Q: What are the starting sequences, and how does the binder sit?

A: The target is a SpoIIAA-like protein from Mariprofundus sp. NF: MEEHGFVLIKLFGVVDDKTLLDLVTSHAEKTQSIPDMKEFIDCREISNIDELTVHGVRHVANHIGDKPEWLLALLINDTPLLQGMAEGYRASSLEQRKDVKIFTELNEAISWITQGEDELASAITAFIN

The starting design is a 63-residue minibinder: MIYNVILSVYFRDEDSEEPGELHLPAKGDNPAELIRRLIEVAKERGIDPREVSPSNLVGILLQ

The predicted pose of the binder on its target:
């Protein structure tokens, strides 16, 4: 029997190295047995990453382990530092995931992660927007 | 086919070392229906995922 996963995450406020590691570890523990996972993380409402480091981001990206069927959509705002951190996370994650993409447009992120399934896209939109 | 859905909301303000977290899991055969159901559960707990604010999450942190 094949199981699938869908993880939808919204983040608000402050993110630092410890917070990111705790979040990812918690979700990894809940999902470690699911081979086909799709993740959508909305980062547009993060307001402070002063204590988030490149080394912390790379460490967290590698913490999940090898998940060759997992897809991740990262939705970010137009903040250069957040864009750089998201790219660092993406680059480290791509060695272990099927694909990781960064978006600045909600509809593009939803279309990509749902693979054109209209009812699923509508439900995710209701959660995110 | 079996879907495992998790909806999560995380918030940490600059004045707190403890984040507010809401994690709502569900399992079933229709992921869109699971997502819609979990949104209603969040609203019943006083959190609208589309309108989360510090005051909304403070209520959860105190419980």
């Amino acid at each position: 029997m094949e199981e699938h996963g869908f993880v939808l995450i919204k983040l608000f406020g402050v993110v630092d190295d410890k917070t990111l590691l705790d979040l990812v570890t918690s979700h990894a523990e809940k999902t470690q047995s699911i081979p086909d996972m799709k993740e959508f993380i909305d980062c547009r409402e993060i307001s402070n990453i002063d204590e988030l480091t490149v080394h912390g981001v790379r460490h967290v990206a590698n913490h999940i382990g090898d998940k060759p069927e997992w897809l991740l959509a990262l939705l970010i705002n137009d903040t250069p530092l957040l864009q750089g951190m998201a790219e660092g996370y993406r680059a480290s994650s791509l060695e272990q995931r099927k694909d990781v993409k960064i978006f600045t447009e909600l509809n593009e992120a939803i279309s990509w992660i749902t693979q054109g399934e209209d009812e699923l896209a509508s439900a995710i939109t209701a959660f995110i927007n | 086919m079996i879907y495992n859905v998790i909806l999560s909301v995380y918030f940490r303000d600059e004045d707190s070392e403890e984040p507010g977290e809401l994690h709502l899991p569900a399992k079933g055969d229709n992921p869109a229906e699971l997502i819609r159901r979990l949104i209603e559960v969040a609203k019943e707990r006083g959190i609208d995922p589309r309108e989360v604010s510090p005051s909304n999450l403070v209520g959860i942190l105190l419980q």

All structures and changes in binding described here are computed, and none has been confirmed by measurement. The binder's first strand pairs with a target strand through backbone hydrogen bonds, from the target's His4 to Val14. The binder's first helix lies against the target helix bearing Leu120, Ala123 and Phe127.

Q: The binder's Pro49, in a loop, touches the target's Phe127 and makes a backbone hydrogen bond to its Lys10. What is expected of P49V?

A: Binding is likely comparable to the parent, the best design so far. Valine loses the hydrogen bond but still meets Phe127, which may be enough here.

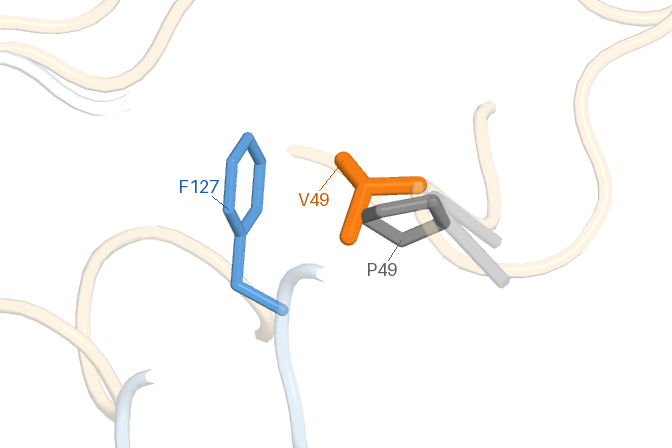
P49V beside the target's Phe127, with the old side chain gray, the new one orange and target residues blue. The close-ups each come from a single predicted structure, whose polar contacts are dashed; a bond that most other predictions lack is treated as absent in the text.

Q: The binder's Tyr10 touches the target's Leu11 and hydrogen-bonds to its Thr19. Does Y10L weaken or strengthen binding?

A: Neither; the prediction is steady. Leucine keeps the strand pairing and Leu11, trading Thr19 for the target's Leu23. The tyrosine hydroxyl seems dispensable.

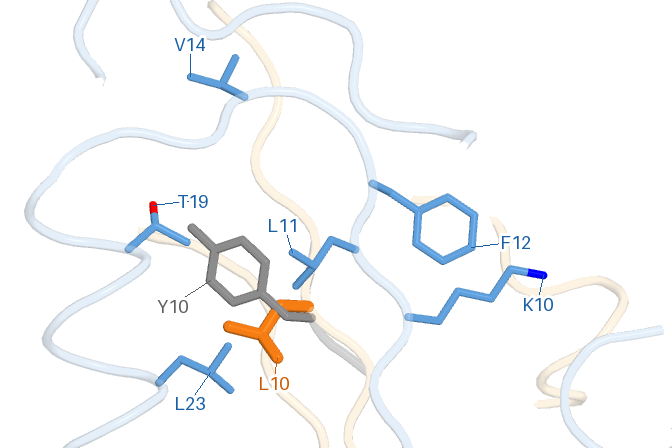
Y10L with the target's Leu11, Thr19 and Leu23.

Q: Phe11, on the binder's pairing strand, contacts the target's Phe12 and Gly13. Is F11V an upgrade?

A: Yes, it's a predicted upgrade, and this design becomes the parent. Valine touches only Phe12, but the binder's Pro49, Pro54 and Leu57 now gather around that ring, while its Val52 lets go. The smaller side chain probably makes room for Phe12 to nestle in, and valine's branched shape suits a strand.

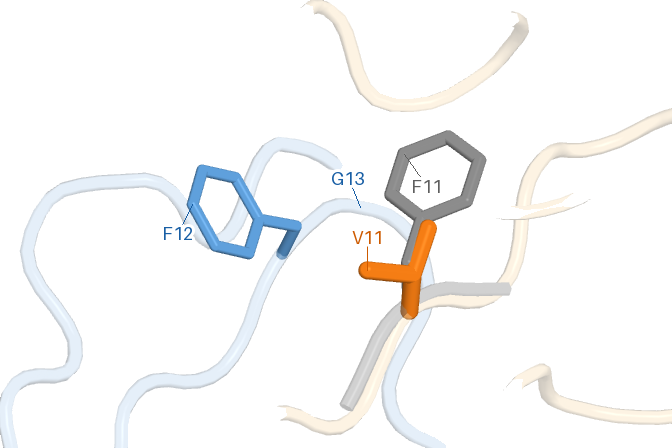
F11V with the target's Phe12 and Gly13.

Q: The binder's Ile2 rests against the target's Met1 and pairs with its His4. What is the outlook for I2T?

A: Likely on a par with the parent. Threonine gives up Met1 but keeps the backbone bond, suggesting that hydrophobic contact at this end matters little.

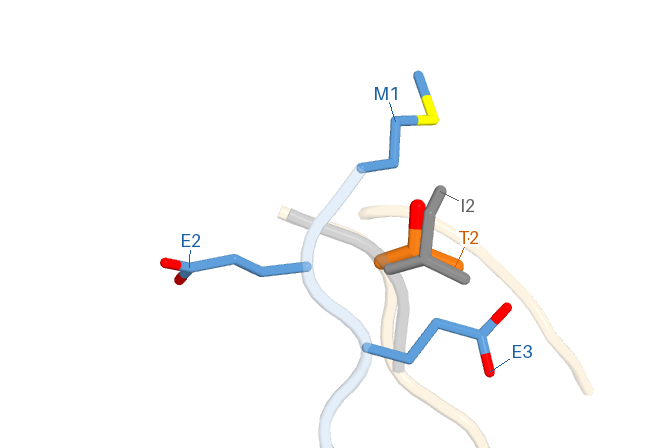
I2T near the target's Met1, Glu2 and Glu3.

Q: Lys27, on the binder's second strand, forms a salt bridge with the target's Glu3. Which way does K27R move binding?

A: Neither way, in the prediction. Arginine makes the same bridge, so either positive side chain appears to serve.

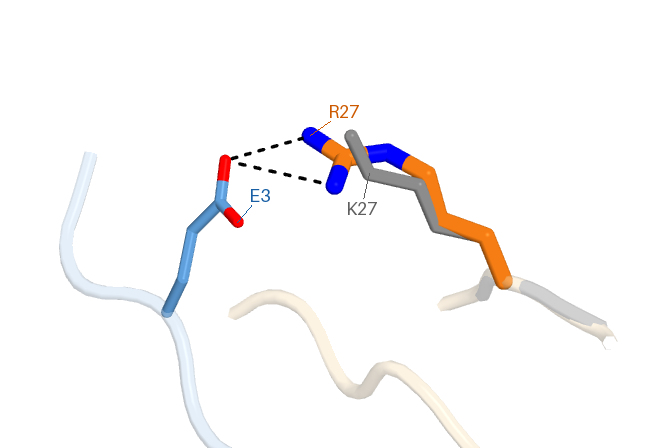
K27R with the target's Glu3.

Q: The binder's Ile6 lies against the target's Val7 and Lys30. Does I6M improve on the parent?

A: No, it's a predicted sideways move. Methionine keeps both contacts and the strand pairing, so isoleucine's exact shape seems unnecessary.

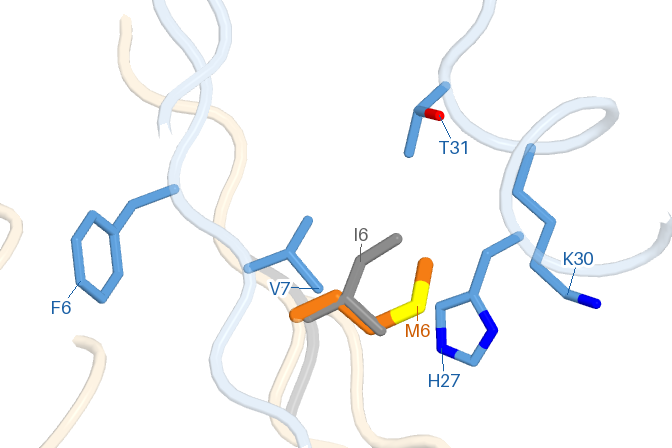
I6M with the target's Val7, His27 and Lys30.

Q: Pro25, on the binder's second strand, has no consistent contact with the target. How should P25E fare?

A: Binding is expected to stay about the same. Glutamate could complement the target's Lys30, but it only grazes that residue, probably too loosely to help.

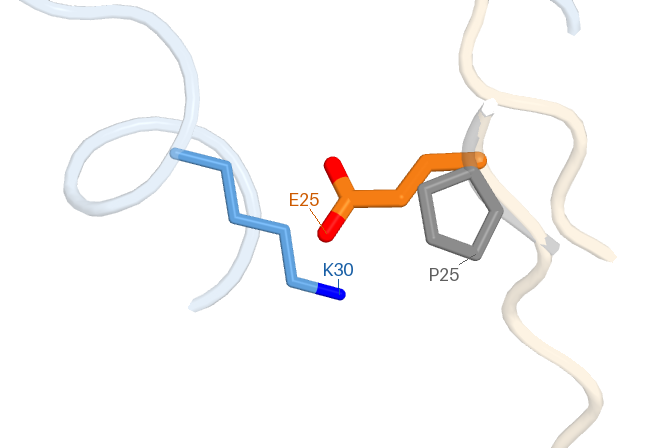
P25E near the target's Lys30.

Q: Leu7, midway along the binder's pairing strand, touches the target's Leu8 and Phe127. Does L7F strengthen or weaken binding?

A: It weakens predicted binding. Phenylalanine keeps both partners and reaches the target's Lys10, but the binder's neighboring Ile6 and Ser8 lose contacts, including Ser8's hydrogen bond to the target's His27. The ring may fit poorly enough to disturb the strand.

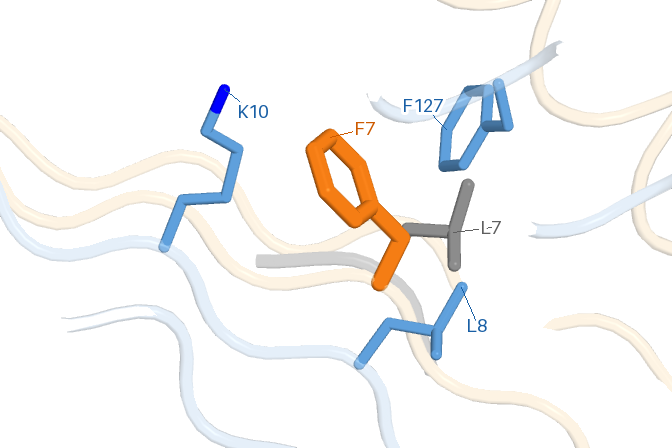
L7F with the target's Leu8, Lys10 and Phe127.

Q: In the current parent, the binder's Tyr10 leans on the target's Leu11 and Leu23. Is Y10S a step up?

A: No, the prediction puts it level. Serine loses both side-chain contacts but retains the backbone bonds to the target's Lys10 and Phe12. Since leucine is tolerated too, this position seems to contribute mainly through its backbone.

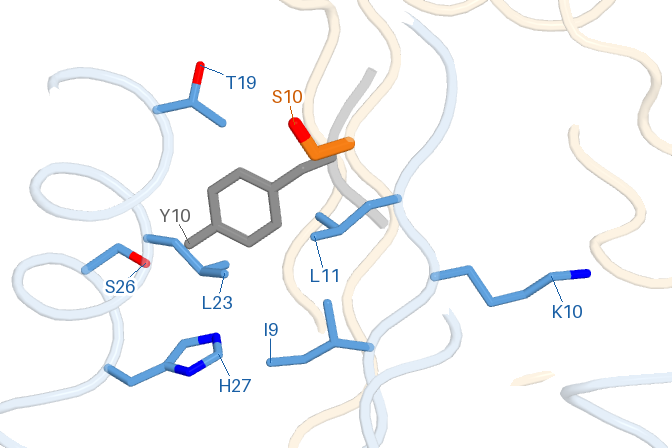
Y10S with the target's Lys10, Leu11 and Leu23.

Q: Ile35, in the binder's first helix, contacts the target's Leu8 and Ala123. What is the forecast for I35M?

A: Binding is likely improved, and this design is the new parent. Methionine keeps Leu8 and exchanges Ala123 for the target's Phe6 and Leu120, while the binder's Ala32 also gains Leu120. The longer, flexible chain plausibly reaches further into the hydrophobic patch between the target's strand and helix.

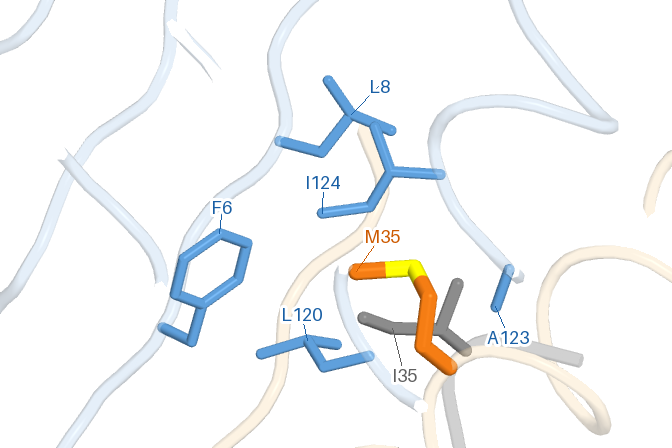
I35M with the target's Phe6, Leu8, Leu120 and Ala123.

Q: The binder's Val9 sits against the target's Phe12. What does V9A do to binding?

A: It is predicted to weaken it. Alanine only brushes the target's Lys10 and Phe12, and the binder's Ala42 loses its contact with the target's Phe127. Removing two methyl groups probably leaves a gap, and alanine is also a poorer strand former.

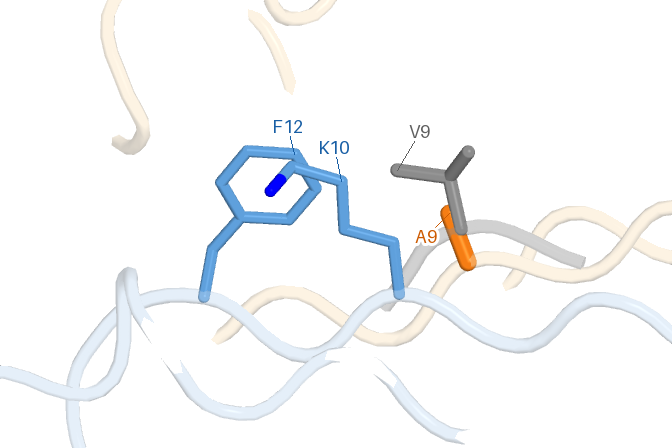
V9A with the target's Lys10 and Phe12.

Q: The binder's Ala32 faces the target's Glu119 and Leu120. Is A32K an upgrade?

A: No, it's a predicted downgrade. Lysine touches Glu119 without forming a salt bridge, and the Leu120 contact disappears. A small nonpolar residue may let the two helices approach more closely.

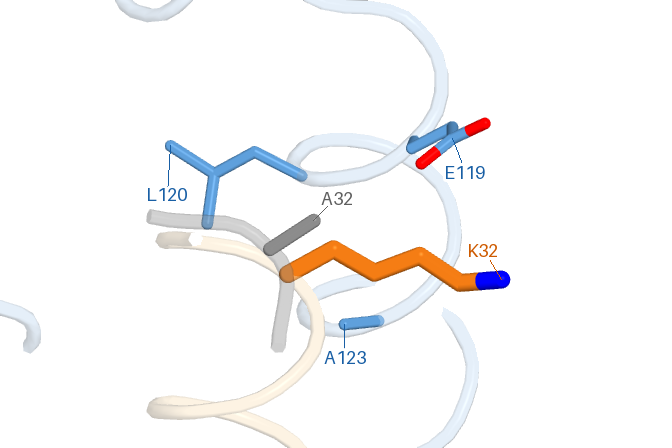
A32K with the target's Glu119, Leu120 and Ala123.

Q: Back at the binder's Leu7, which meets the target's Leu8 and Phe127, what is expected of L7M?

A: Binding is likely much impaired. Methionine retains Phe127 but loses Leu8, and the binder's Met35 comes away from the target's Phe6 and Leu120. With phenylalanine also unfavorable, this site seems to need leucine's particular shape, beyond mere hydrophobicity.

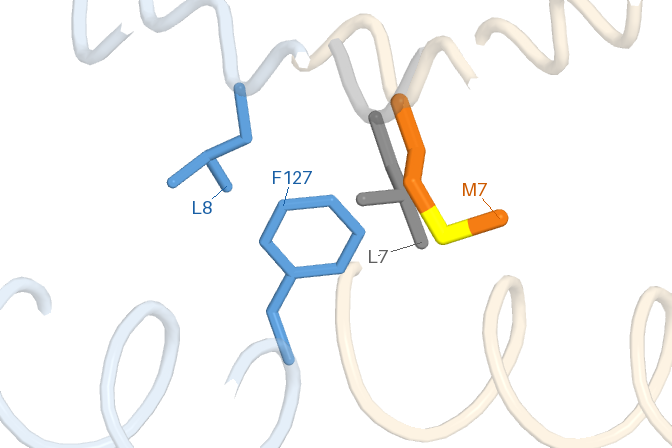
L7M with the target's Leu8 and Phe127.

Q: The binder's Ile2 now touches the target's Met1 and Glu3 and pairs with its Glu2 and His4. Does I2T weaken or strengthen this parent's binding?

A: Neither; it again holds steady in the prediction. Only the backbone bond to His4 remains, so the other contacts appear to add little.

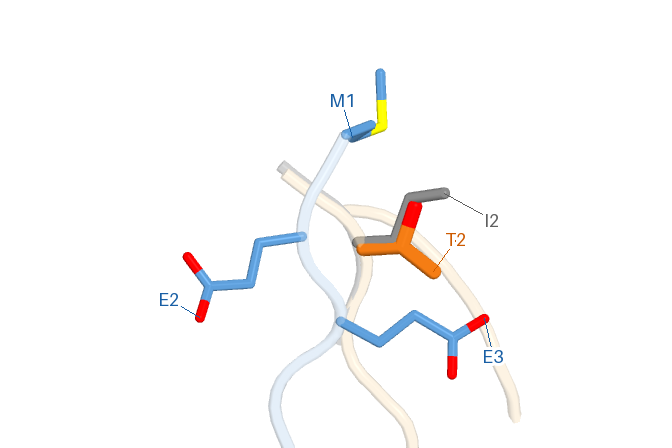
I2T beside the target's Met1, Glu2 and Glu3.

Q: Is I2L, replacing that same isoleucine, an improvement?

A: No, it's computed as a sideways move. Leucine keeps the target's Met1, Glu3 and His4, but the Glu2 pairing goes, as does the salt bridge from the binder's Lys27. That bridge may therefore be optional.

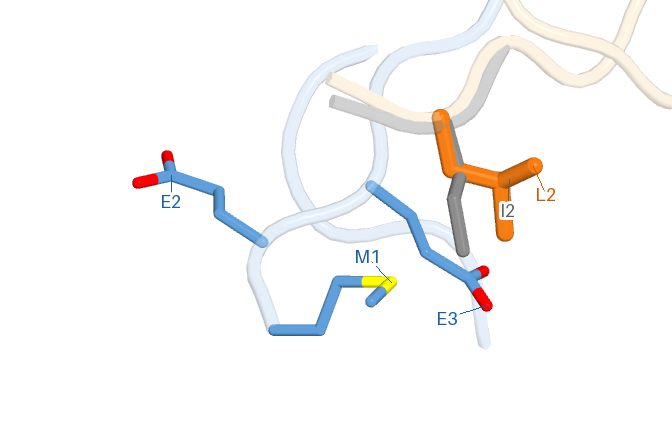
I2L with the target's Met1, Glu2 and Glu3.

Q: Ala42, in the binder's first helix, touches the target's Phe127. What is the outlook for A42Y?

A: Binding is likely impaired. Tyrosine still meets Phe127, while the binder's Pro54 loses the target's Phe12. The bulky ring may crowd this region, though the contacts give no clear cause.

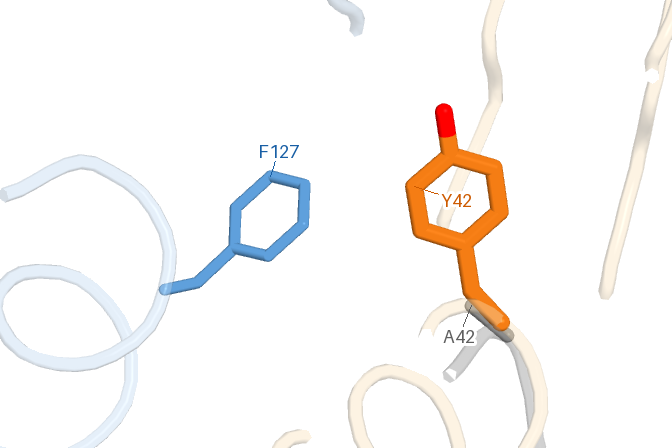
A42Y with the target's Phe127.

Q: The binder's Ile39 contacts the target's Ala123 and Phe127. Which way does I39V shift binding?

A: No clear shift is predicted. Valine keeps Phe127, and the binder's Met35 picks up Ala123, perhaps compensating for the missing methyl group.

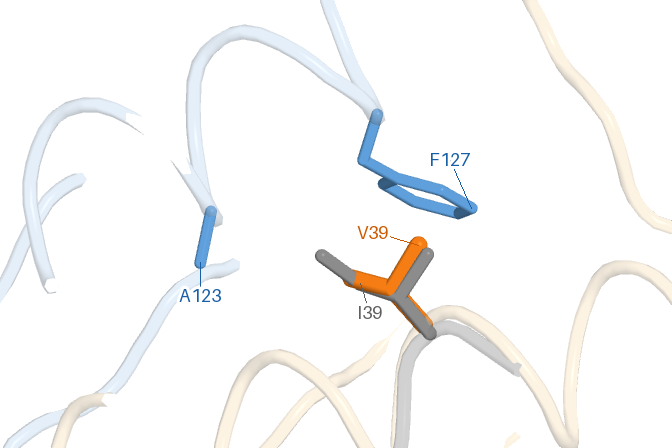
I39V with the target's Ala123 and Phe127.

Q: In this parent, the side chain of the binder's Ile6 touches just the target's Val7. Is I6L an upgrade?

A: No, it is expected to bind about as well. Leucine keeps Val7 and the strand pairing and adds the target's His27. As with methionine, a similarly sized hydrophobic residue seems to do the same job.

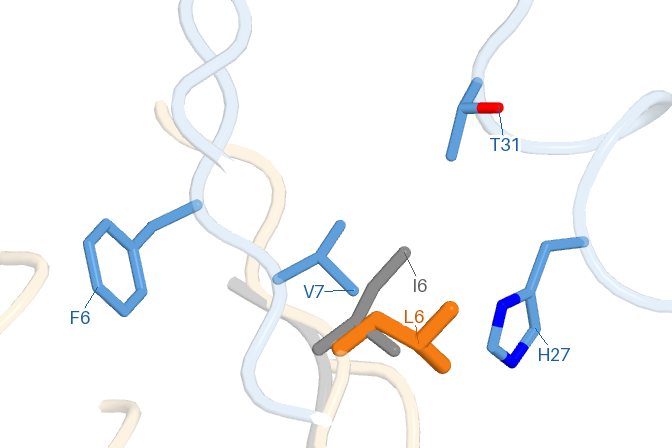
I6L with the target's Val7 and His27.

Q: Which design is best overall?

A: The one carrying F11V+I35M, the only mutations kept. It is predicted to bind far better than the start, with a confidently modelled interface.

Its sequence is: MIYNVILSVYVRDEDSEEPGELHLPAKGDNPAELMRRLIEVAKERGIDPREVSPSNLVGILLQ

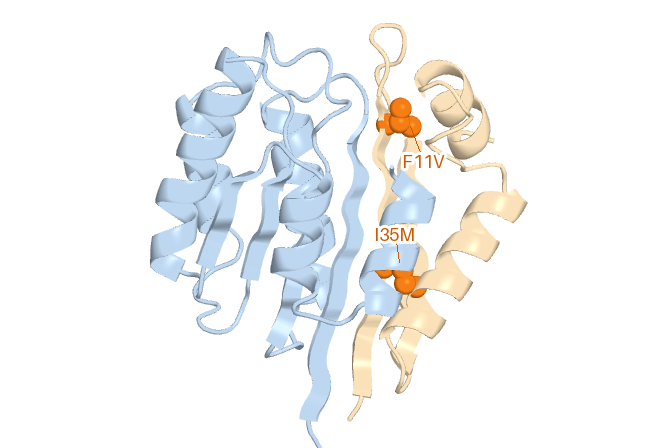
The final complex, with the target pale blue, the binder pale orange and the side chains changed from the start as orange spheres.

Q: What does this target want from a binder?

A: The predictions favor a strand paired along the target's exposed strand edge, backed by well-fitted hydrophobic side chains. On the binder, that means leucine at 7 against the target's Leu8 and Phe127, valines at 9 and 11 around its Phe12, and methionine at 35 reaching its Phe6, Leu8 and Leu120. Small alanines are favored at binder positions 32 and 42, facing the target's helix.

Binder positions 2, 10 and 25 tolerate polar replacements, while 6, 27, 39 and 49 accept the modest swaps tried. The predictions argue against phenylalanine or methionine at 7, shrinking 9 to alanine, an aromatic ring like the original at 11, lysine at 32 and tyrosine at 42.